# Designing a minibinder against a DUF4430 domain-containing protein

The target is a DUF4430 domain-containing protein from the fish group Percomorphaceae, and the sequence shown may be a single domain of it.

Target sequence: MATLLPAALLLLLLPGSPAQDSTERSFSIVVSNSVTNAPSRTFKASVPFRGILLGGMRRLQDSDDGFRFEYKEDVNYGPFLESVNELAGCPDDRTYWELLVKKPNSQVLRPDVGIGCYIPSAGDEIILNFTKY

The binder is a 63-residue, three-helix miniprotein that starts as: SDPALDEFAKRLIPYLMQQAGSGGKPTEERILEKLRLFRQRGLVTEEQYEVTRRHVEEIFRSQ

Here is the predicted structure of the unmutated complex.
Amino acid sequence: MATLLPAALLLLLLPGSPAQDSTERSFSIVVSNSVTNAPSRTFKASVPFRGILLGGMRRLQDSDDGFRFEYKEDVNYGPFLESVNELAGCPDDRTYWELLVKKPNSQVLRPDVGIGCYIPSAGDEIILNFTKY
Amino acid sequence: SDPALDEFAKRLIPYLMQQAGSGGKPTEERILEKLRLFRQRGLVTEEQYEVTRRHVEEIFRSQ
């Protein structure tokens, strides 16, 4: 006489269970331009637990045709966000993409790391703002 | 002055701006603090440091 309890246990072992999905960190990316004051655009993004912002930006680019970006890798200084949606910063114009984070409590901070090191928390609003320096 | 050092400084400054860390707009003090950290870590030569510092000071003086 055999019981069928193994089938219920097998369902708990399947990939993509709700417990695995709870490790994702959902956040948003806001693309803005303080040079032209063009309207901002907001995108939903995500990373796995302890995933870096660059990984989340790559995911978003792969899944949303409205978001594209380019970065330059530097062995000494790490990845530098060069362009968003084909708009590149230019040292001769003193323009660049600044990185800001608005936390869920509305505190705005400027990280002391770039896109290759920042680890988004759930509910973060990552602001990529085209601006002058 | 050496044009290669000037070009280096112009390219480095947006990296510093993007990583300066603060609650608001980057200040000259915060940018120079980050640049000094790069010097301490051996990421810039003394000549690169000095030329970049001068470019940073000029940027903030023109504001």
């Amino acid at each position: 006489m055999a019981t069928l309890l193994p089938a219920a246990l097998l369902l708990l072992l399947l990939p993509g269970s709700p417990a695995q999905d709870s490790t994702e960190r959902s956040f948003s990316i806001v693309v803005s331009n303080s040079v032209t004051n063009a309207p901002s655009r907001t995108f939903k993004a995500s990373v796995p637990f302890r995933g870096i912002l660059l990984g989340g930006m790559r995911r978003l680019q792969d899944s949303d045709d409205g978001f594209r970006f380019e970065y330059k890798e530097d062995v000494n200084y790490g990845p530098f966000l060069e362009s968003v949606n084909e708009l590149a910063g230019c040292p001769d114009d003193r323009t660049y993409w600044e990185l800001l984070v608005k936390k869920p409590n509305s505190q705005v901070l400027r990280p002391d790391v770039g896109i290759g090191c920042y680890i988004p928390s759930a509910g973060d609003e990552i602001i990529l703002n085209f601006t002058k320096y | 002055s050496d044009p290669a050092l000037d070009e280096f400084a112009k390219r480095l400054i947006p990296y510093l701006m993007q990583q300066a860390g603060s609650g608001g707009k980057p200040t000259e003090e915060r940018i120079l603090e980050k640049l000094r950290l790069f010097r301490q870590r051996g990421l810039v030569t003394e000549e690169q440091y000095e030329v970049t510092r001068r470019h940073v000071e000029e940027i903030f003086r023109s504001q």

The target's site includes strands bearing the aromatic residues Y77, F80, Y96 and W97, along with loop residues such as R94, R110 to G114, and Y133.

All structures and binding effects here come from computational prediction, not laboratory measurement. Each trial mutates the best design so far, called the reference. Mutations always refer to the binder.

## Trial 1

Q: True or false: the K10F, P14W, Q18L variant is predicted to outperform the starting design.

A: False, it is predicted to underperform badly. Originally, binder P14 rests against target F80 and Y133, binder Q18 hydrogen-bonds to the backbone of target L81 and W97, and binder K10 makes little contact. The variant cannot be placed reliably on the target, and no single mutation can be blamed.

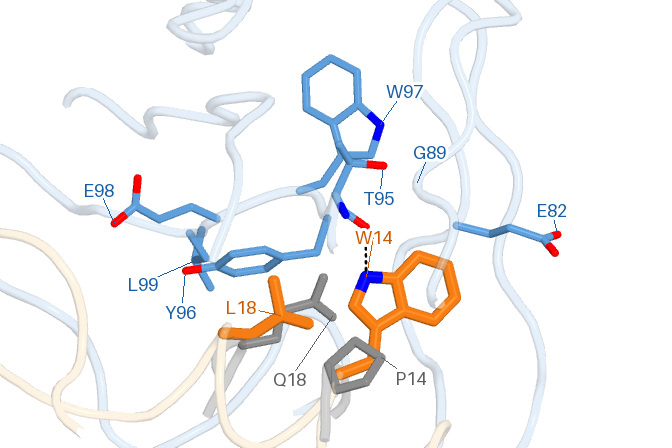
P14W and Q18L, with old side chains gray, new ones orange, and target residues including Y96, W97 and L99 blue. Each close-up shows one of several predicted models, with close polar atoms joined by dashes; the text follows the consensus of the predictions, so the two can differ.

## Trial 2

Q: Does G21E leave predicted binding better or worse?

A: Far worse. Binder G21, in a loop, shares a backbone hydrogen bond with target P111. Glutamate loses it and sits near the likewise negative target D112, while binder S22 loses its bond to target R110. Repulsion may contribute, but the loop probably also needs glycine's unusual backbone freedom.

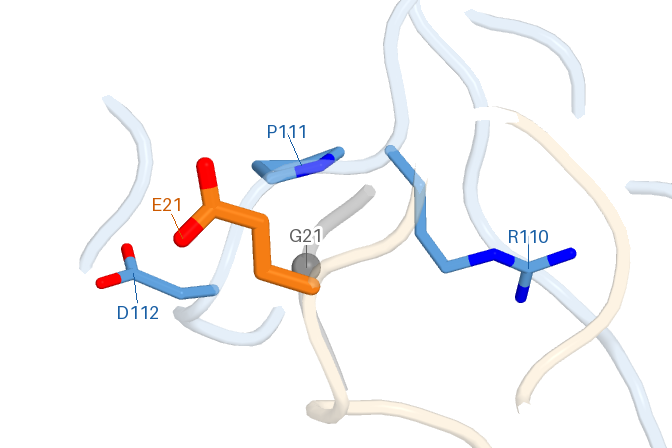
G21E with target R110, P111 and D112.

## Trial 3

Q: Are M17A, L43K and V56I together expected to hurt binding?

A: Yes, predicted binding suffers greatly. Binder M17 packs against target Y96 and Y133, and binder L43 against target N76 and Y77; their replacements hardly reach the surface. Binder Q18 also loses its bond to target L81, while position 56 has no consistent contact either way. Lost hydrophobic packing is a plausible cause.

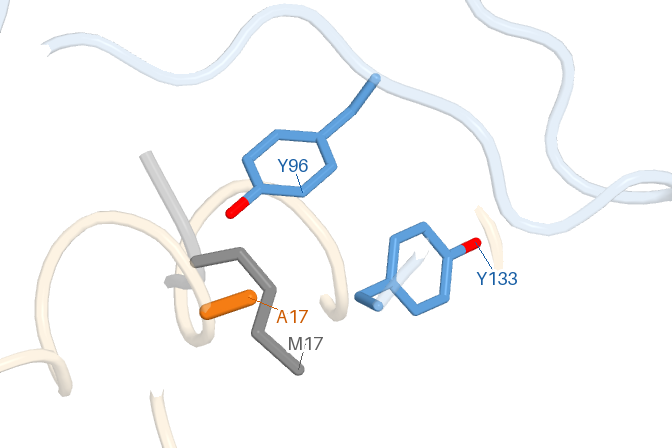
M17A with target Y96 and Y133.

## Trial 4

Q: Is the K25Q variant predicted to be a stronger binder?

A: No, it is modelled to bind about as well, and is not kept. Both side chains at this loop position only graze target R110, so the charge appears to matter little.

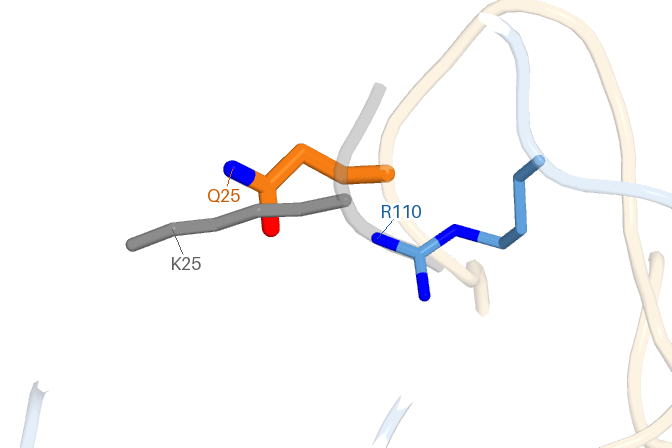
K25Q with target R110.

## Trial 5

Q: Is computed binding lower or higher after K10W?

A: Much lower. Binder K10, in helix 1, brushes target P91, D92 and Y133, whereas tryptophan brushes only P91. Such faint contacts do not explain so large a drop.

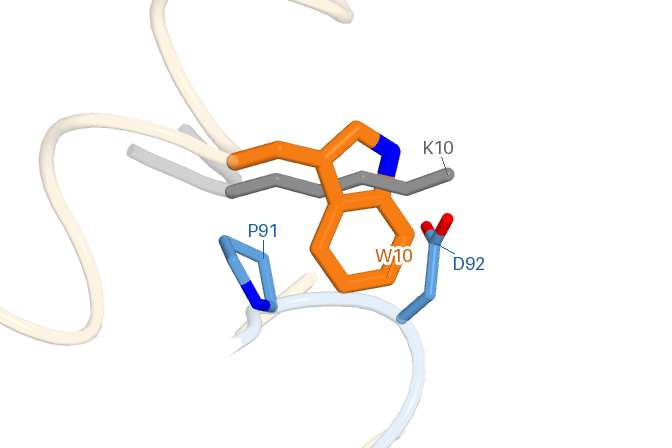
K10W with target P91 and D92.

## Trial 6

Q: Any predicted binding penalty from G23R with T27M?

A: None; it is a predicted bonus, and this variant becomes the reference. Binder M27, in helix 2, lies against target R110, where threonine had no lasting contact. Binder R23 has none itself, but binder R30 gains a salt bridge to target D112. These gains may outweigh some lost helix 1 packing on target Y96 and Y133, though neither mutation can be credited alone.

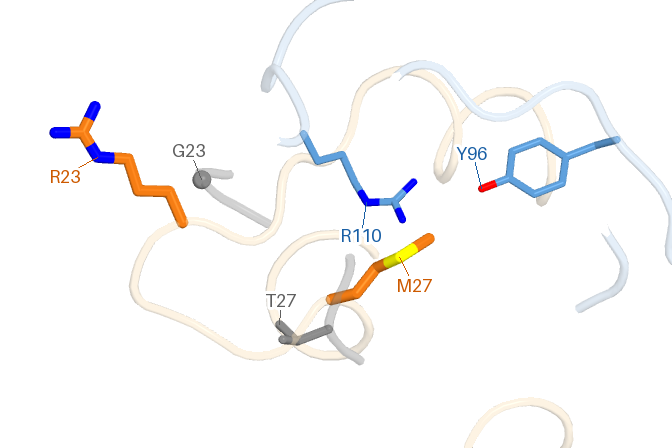
G23R and T27M with target Y96 and R110, the old binder laid onto the new pose.

## Trial 7

Q: True or false: the Q18D, Q19Y, G21Q variant is expected to outperform the reference.

A: False, it is expected to fall far short. The three original residues all hydrogen-bond to target backbone: Q18 to L81 and W97, Q19 to Y77, and G21 to P111. With all three replaced, no dependable binding arrangement emerges, perhaps because those bonds position the binder.

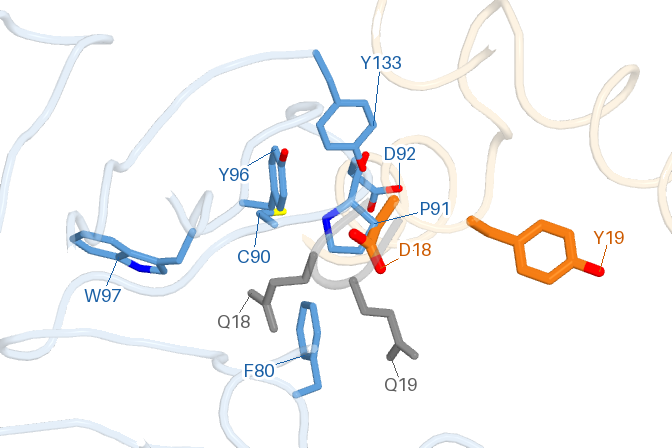
Q18D and Q19Y with target residues including F80, Y96 and W97, the variant laid onto the earlier design's pose.

## Trial 8

Q: Do L12F and E58N leave modelled binding better or worse?

A: Neither; it looks about equal, so the reference stays. Phenylalanine at binder position 12 meets target Y77 as leucine does, suggesting that either hydrophobic side chain serves. Position 58 makes no regular contact before or after.

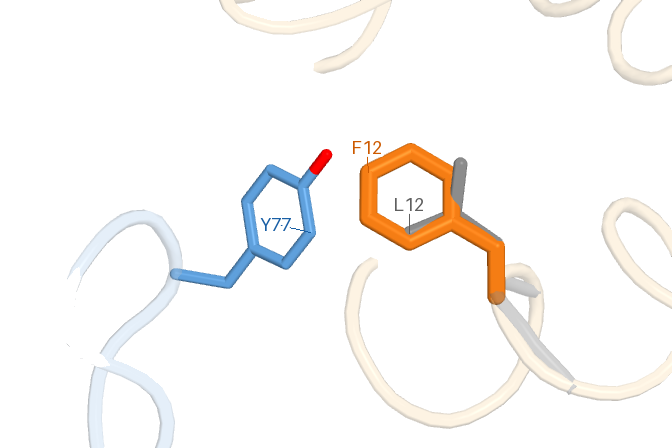
L12F with target Y77.

## Trial 9

Q: Is Q18Y expected to hurt binding?

A: Yes, predicted binding suffers. Tyrosine contacts target F80, Y96, L99 and G114 and bonds to the backbone of P79, but gives up the bonds to L81 and W97. Binder R30 also loses its salt bridge. Glutamine's amide can donate and accept hydrogen bonds through separate atoms, which probably suits this backbone better than a ring does.

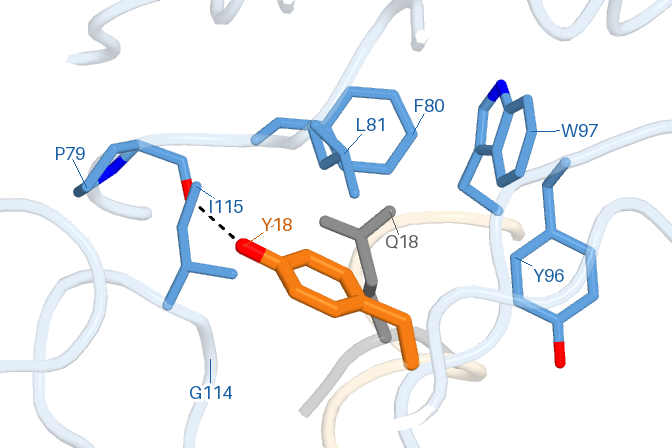
Q18Y with target residues including P79, F80, L81 and W97.

## Trial 10

Q: Is the Y15F, Q18A, A20Q variant a stronger predicted binder?

A: No, it is predicted to be weaker. Binder F15 retains target Y77 and F80 but loses D74. Binder A18 touches target Y96 yet cannot make glutamine's hydrogen bonds. New bonds, including one from the backbone of binder Q20 to target R110, apparently fail to compensate, though each mutation's share is unknown.

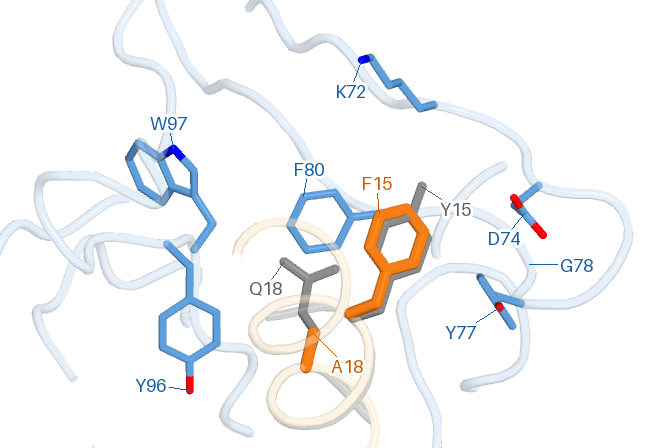
Q18A and Y15F with target residues including D74, Y77, F80 and Y96.

## Trial 11

Q: Is predicted binding lower or higher after M27Q, K34Y and F38M?

A: Neither; it is essentially the same, and the reference stands. Binder Q27 still leans on target R110, binder M38 still meets target Y77, and position 34 only skims target D112 either way. Despite some shifted contacts elsewhere, these helix 2 positions seem tolerant.

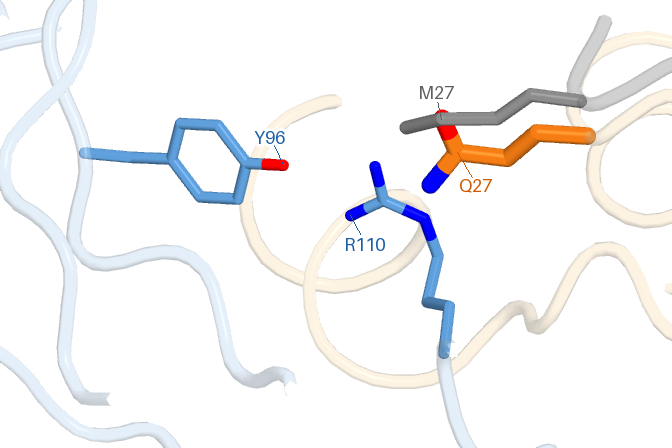
M27Q with target Y96 and R110.

## Trial 12

Q: Any computed binding penalty from G21Y with S22Y?

A: Yes, a large one. The new tyrosines pack against target D112 and R110 respectively, but the backbone bond to target P111 disappears, as does binder Q19's contact with target V113. Tyrosine is uncharged, so the trouble in this loop seems to go beyond repulsion.

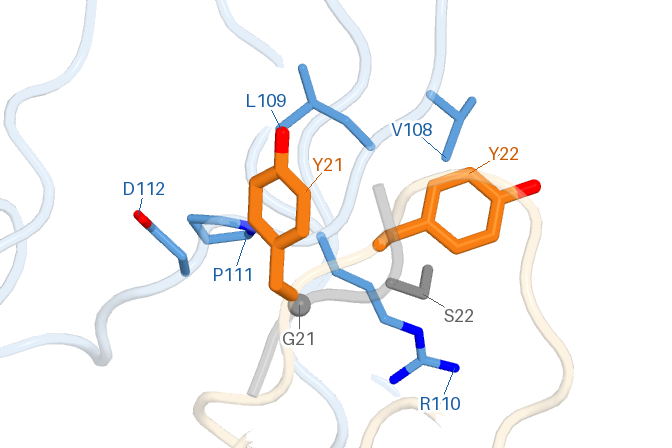
G21Y and S22Y with target V108 through D112.

## Trial 13

Q: True or false: the F8D, I13M variant is modelled to outperform the reference.

A: False, it is modelled to underperform. Binder M13 makes fuller contact with target Y133 than isoleucine did, while binder D8 loses phenylalanine's light touch on target Y77. The contacts hardly explain the decline; aspartate, a poor helix former, might unsettle helix 1.

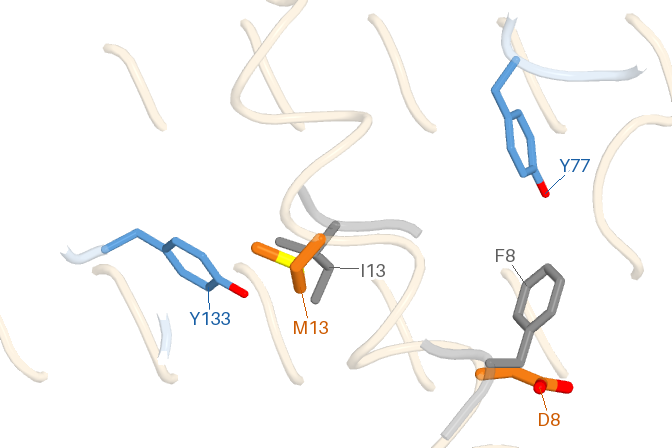
I13M and F8D with target Y77 and Y133.

## Trial 14

Q: Does A20S leave predicted binding better or worse?

A: Better, and A20S joins G23R and T27M in the reference. Serine, like alanine, only grazes the target loop, but the backbone of neighbouring binder G21 gains a hydrogen bond to target D112. Serine may help by adjusting the binder loop's shape, although that bond also appears in trials 10 and 11 without a net gain.

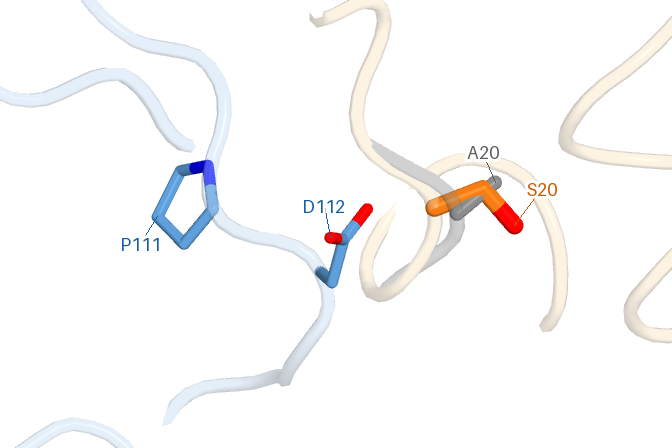
A20S with target P111 and D112.

## Trial 15

Q: Are R11K, H55F and S62Q together expected to hurt binding?

A: No, they are predicted to help, and all three enter the reference. Binder Q62, in helix 3, hydrogen-bonds to target R94, which the shorter serine scarcely reaches in the previous reference. Binder K11 now brushes target P91, and position 55 still lacks consistent contact. The bond is a plausible contributor, but its effect is not isolated.

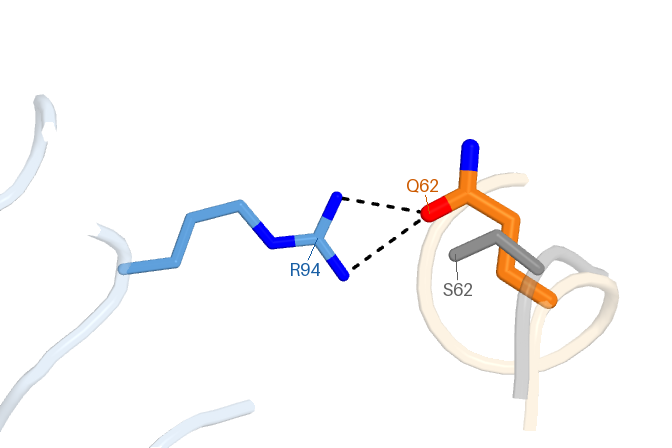
S62Q with target R94.

## Trial 16

Q: Is the G21R, V44L variant predicted to be a stronger binder?

A: No, it is predicted to be far weaker. Binder R21 lies against target D112, but glycine's backbone bonds to P111 and D112 are gone. Position 44 only skims target Y77 either way. Even a complementary charge seems unable to replace glycine.

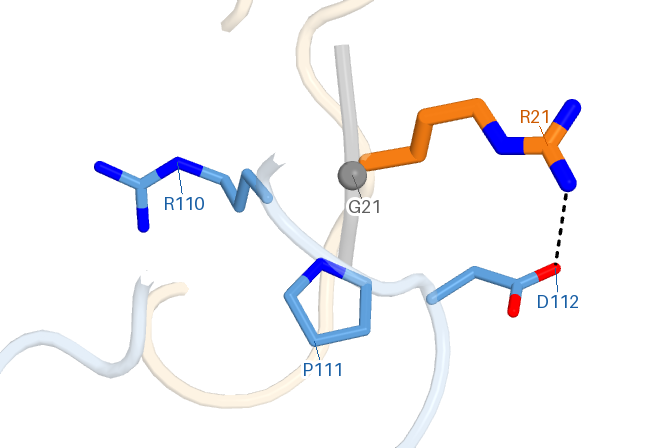
G21R with target R110, P111 and D112.

## Trial 17

Q: Is modelled binding lower or higher after Q18T and G21Q?

A: Much lower. Binder T18 keeps only the contact with target Y96, and binder Q21 rests on target D112. Both positions lose their hydrogen bonds, the likely cost, despite added helix 1 packing on target Y133.

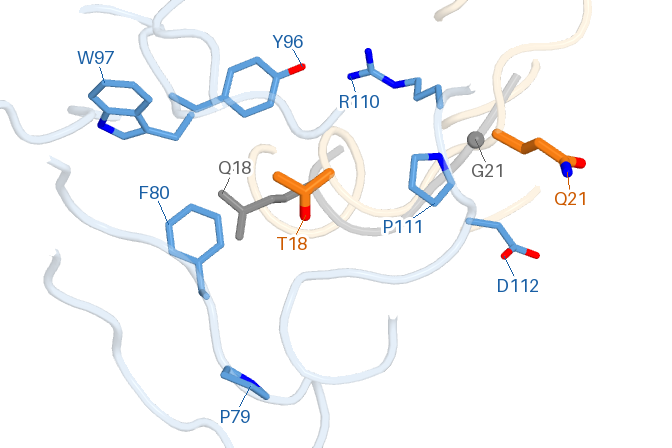
Q18T and G21Q with target residues including F80, Y96, W97, P111 and D112.

## What this target wants

The best design comes from trial 15 and carries R11K, A20S, G23R, T27M, H55F and S62Q. It is predicted to bind far better than the start, with a confidently modelled interface.

Final sequence: SDPALDEFAKKLIPYLMQQSGSRGKPMEERILEKLRLFRQRGLVTEEQYEVTRRFVEEIFRQQ

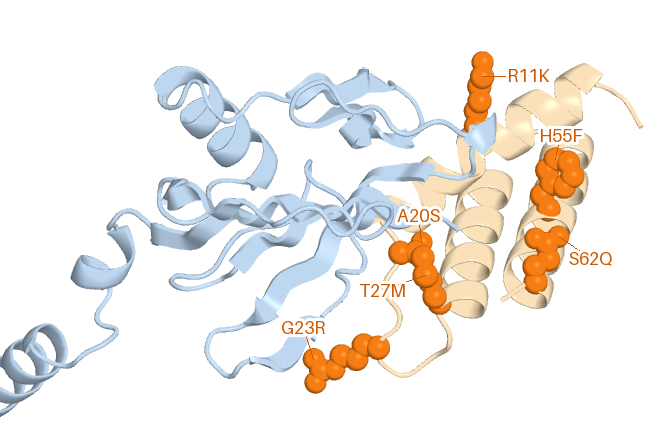
The final complex, with the target pale blue, the binder pale orange and side chains that differ from the start as orange spheres.

The predictions favor an interface carried by binder helix 1 and the following loop. Glutamine at 18 bonds to the backbone of target L81 and W97, and glycine at 21 bonds to target P111 and D112, with serine preferred over alanine at 20. Around them, binder P14, Y15 and M17 supply nonpolar packing against the target's aromatic residues, though none is tested alone.

Other positions appear more flexible. Target Y77 accepts leucine or phenylalanine at binder position 12 and phenylalanine or methionine at 38. Target R110 accepts a long methionine or glutamine at binder position 27, and glutamine at 62 offers target R94 a hydrogen-bond partner.

The predictions disfavor tryptophan at binder position 10 and the combinations that strip hydrophobic side chains from 8, or from 17 and 43. Above all, they disfavor every variant tried that replaces binder Q18 or G21, even when the new side chain adds packing.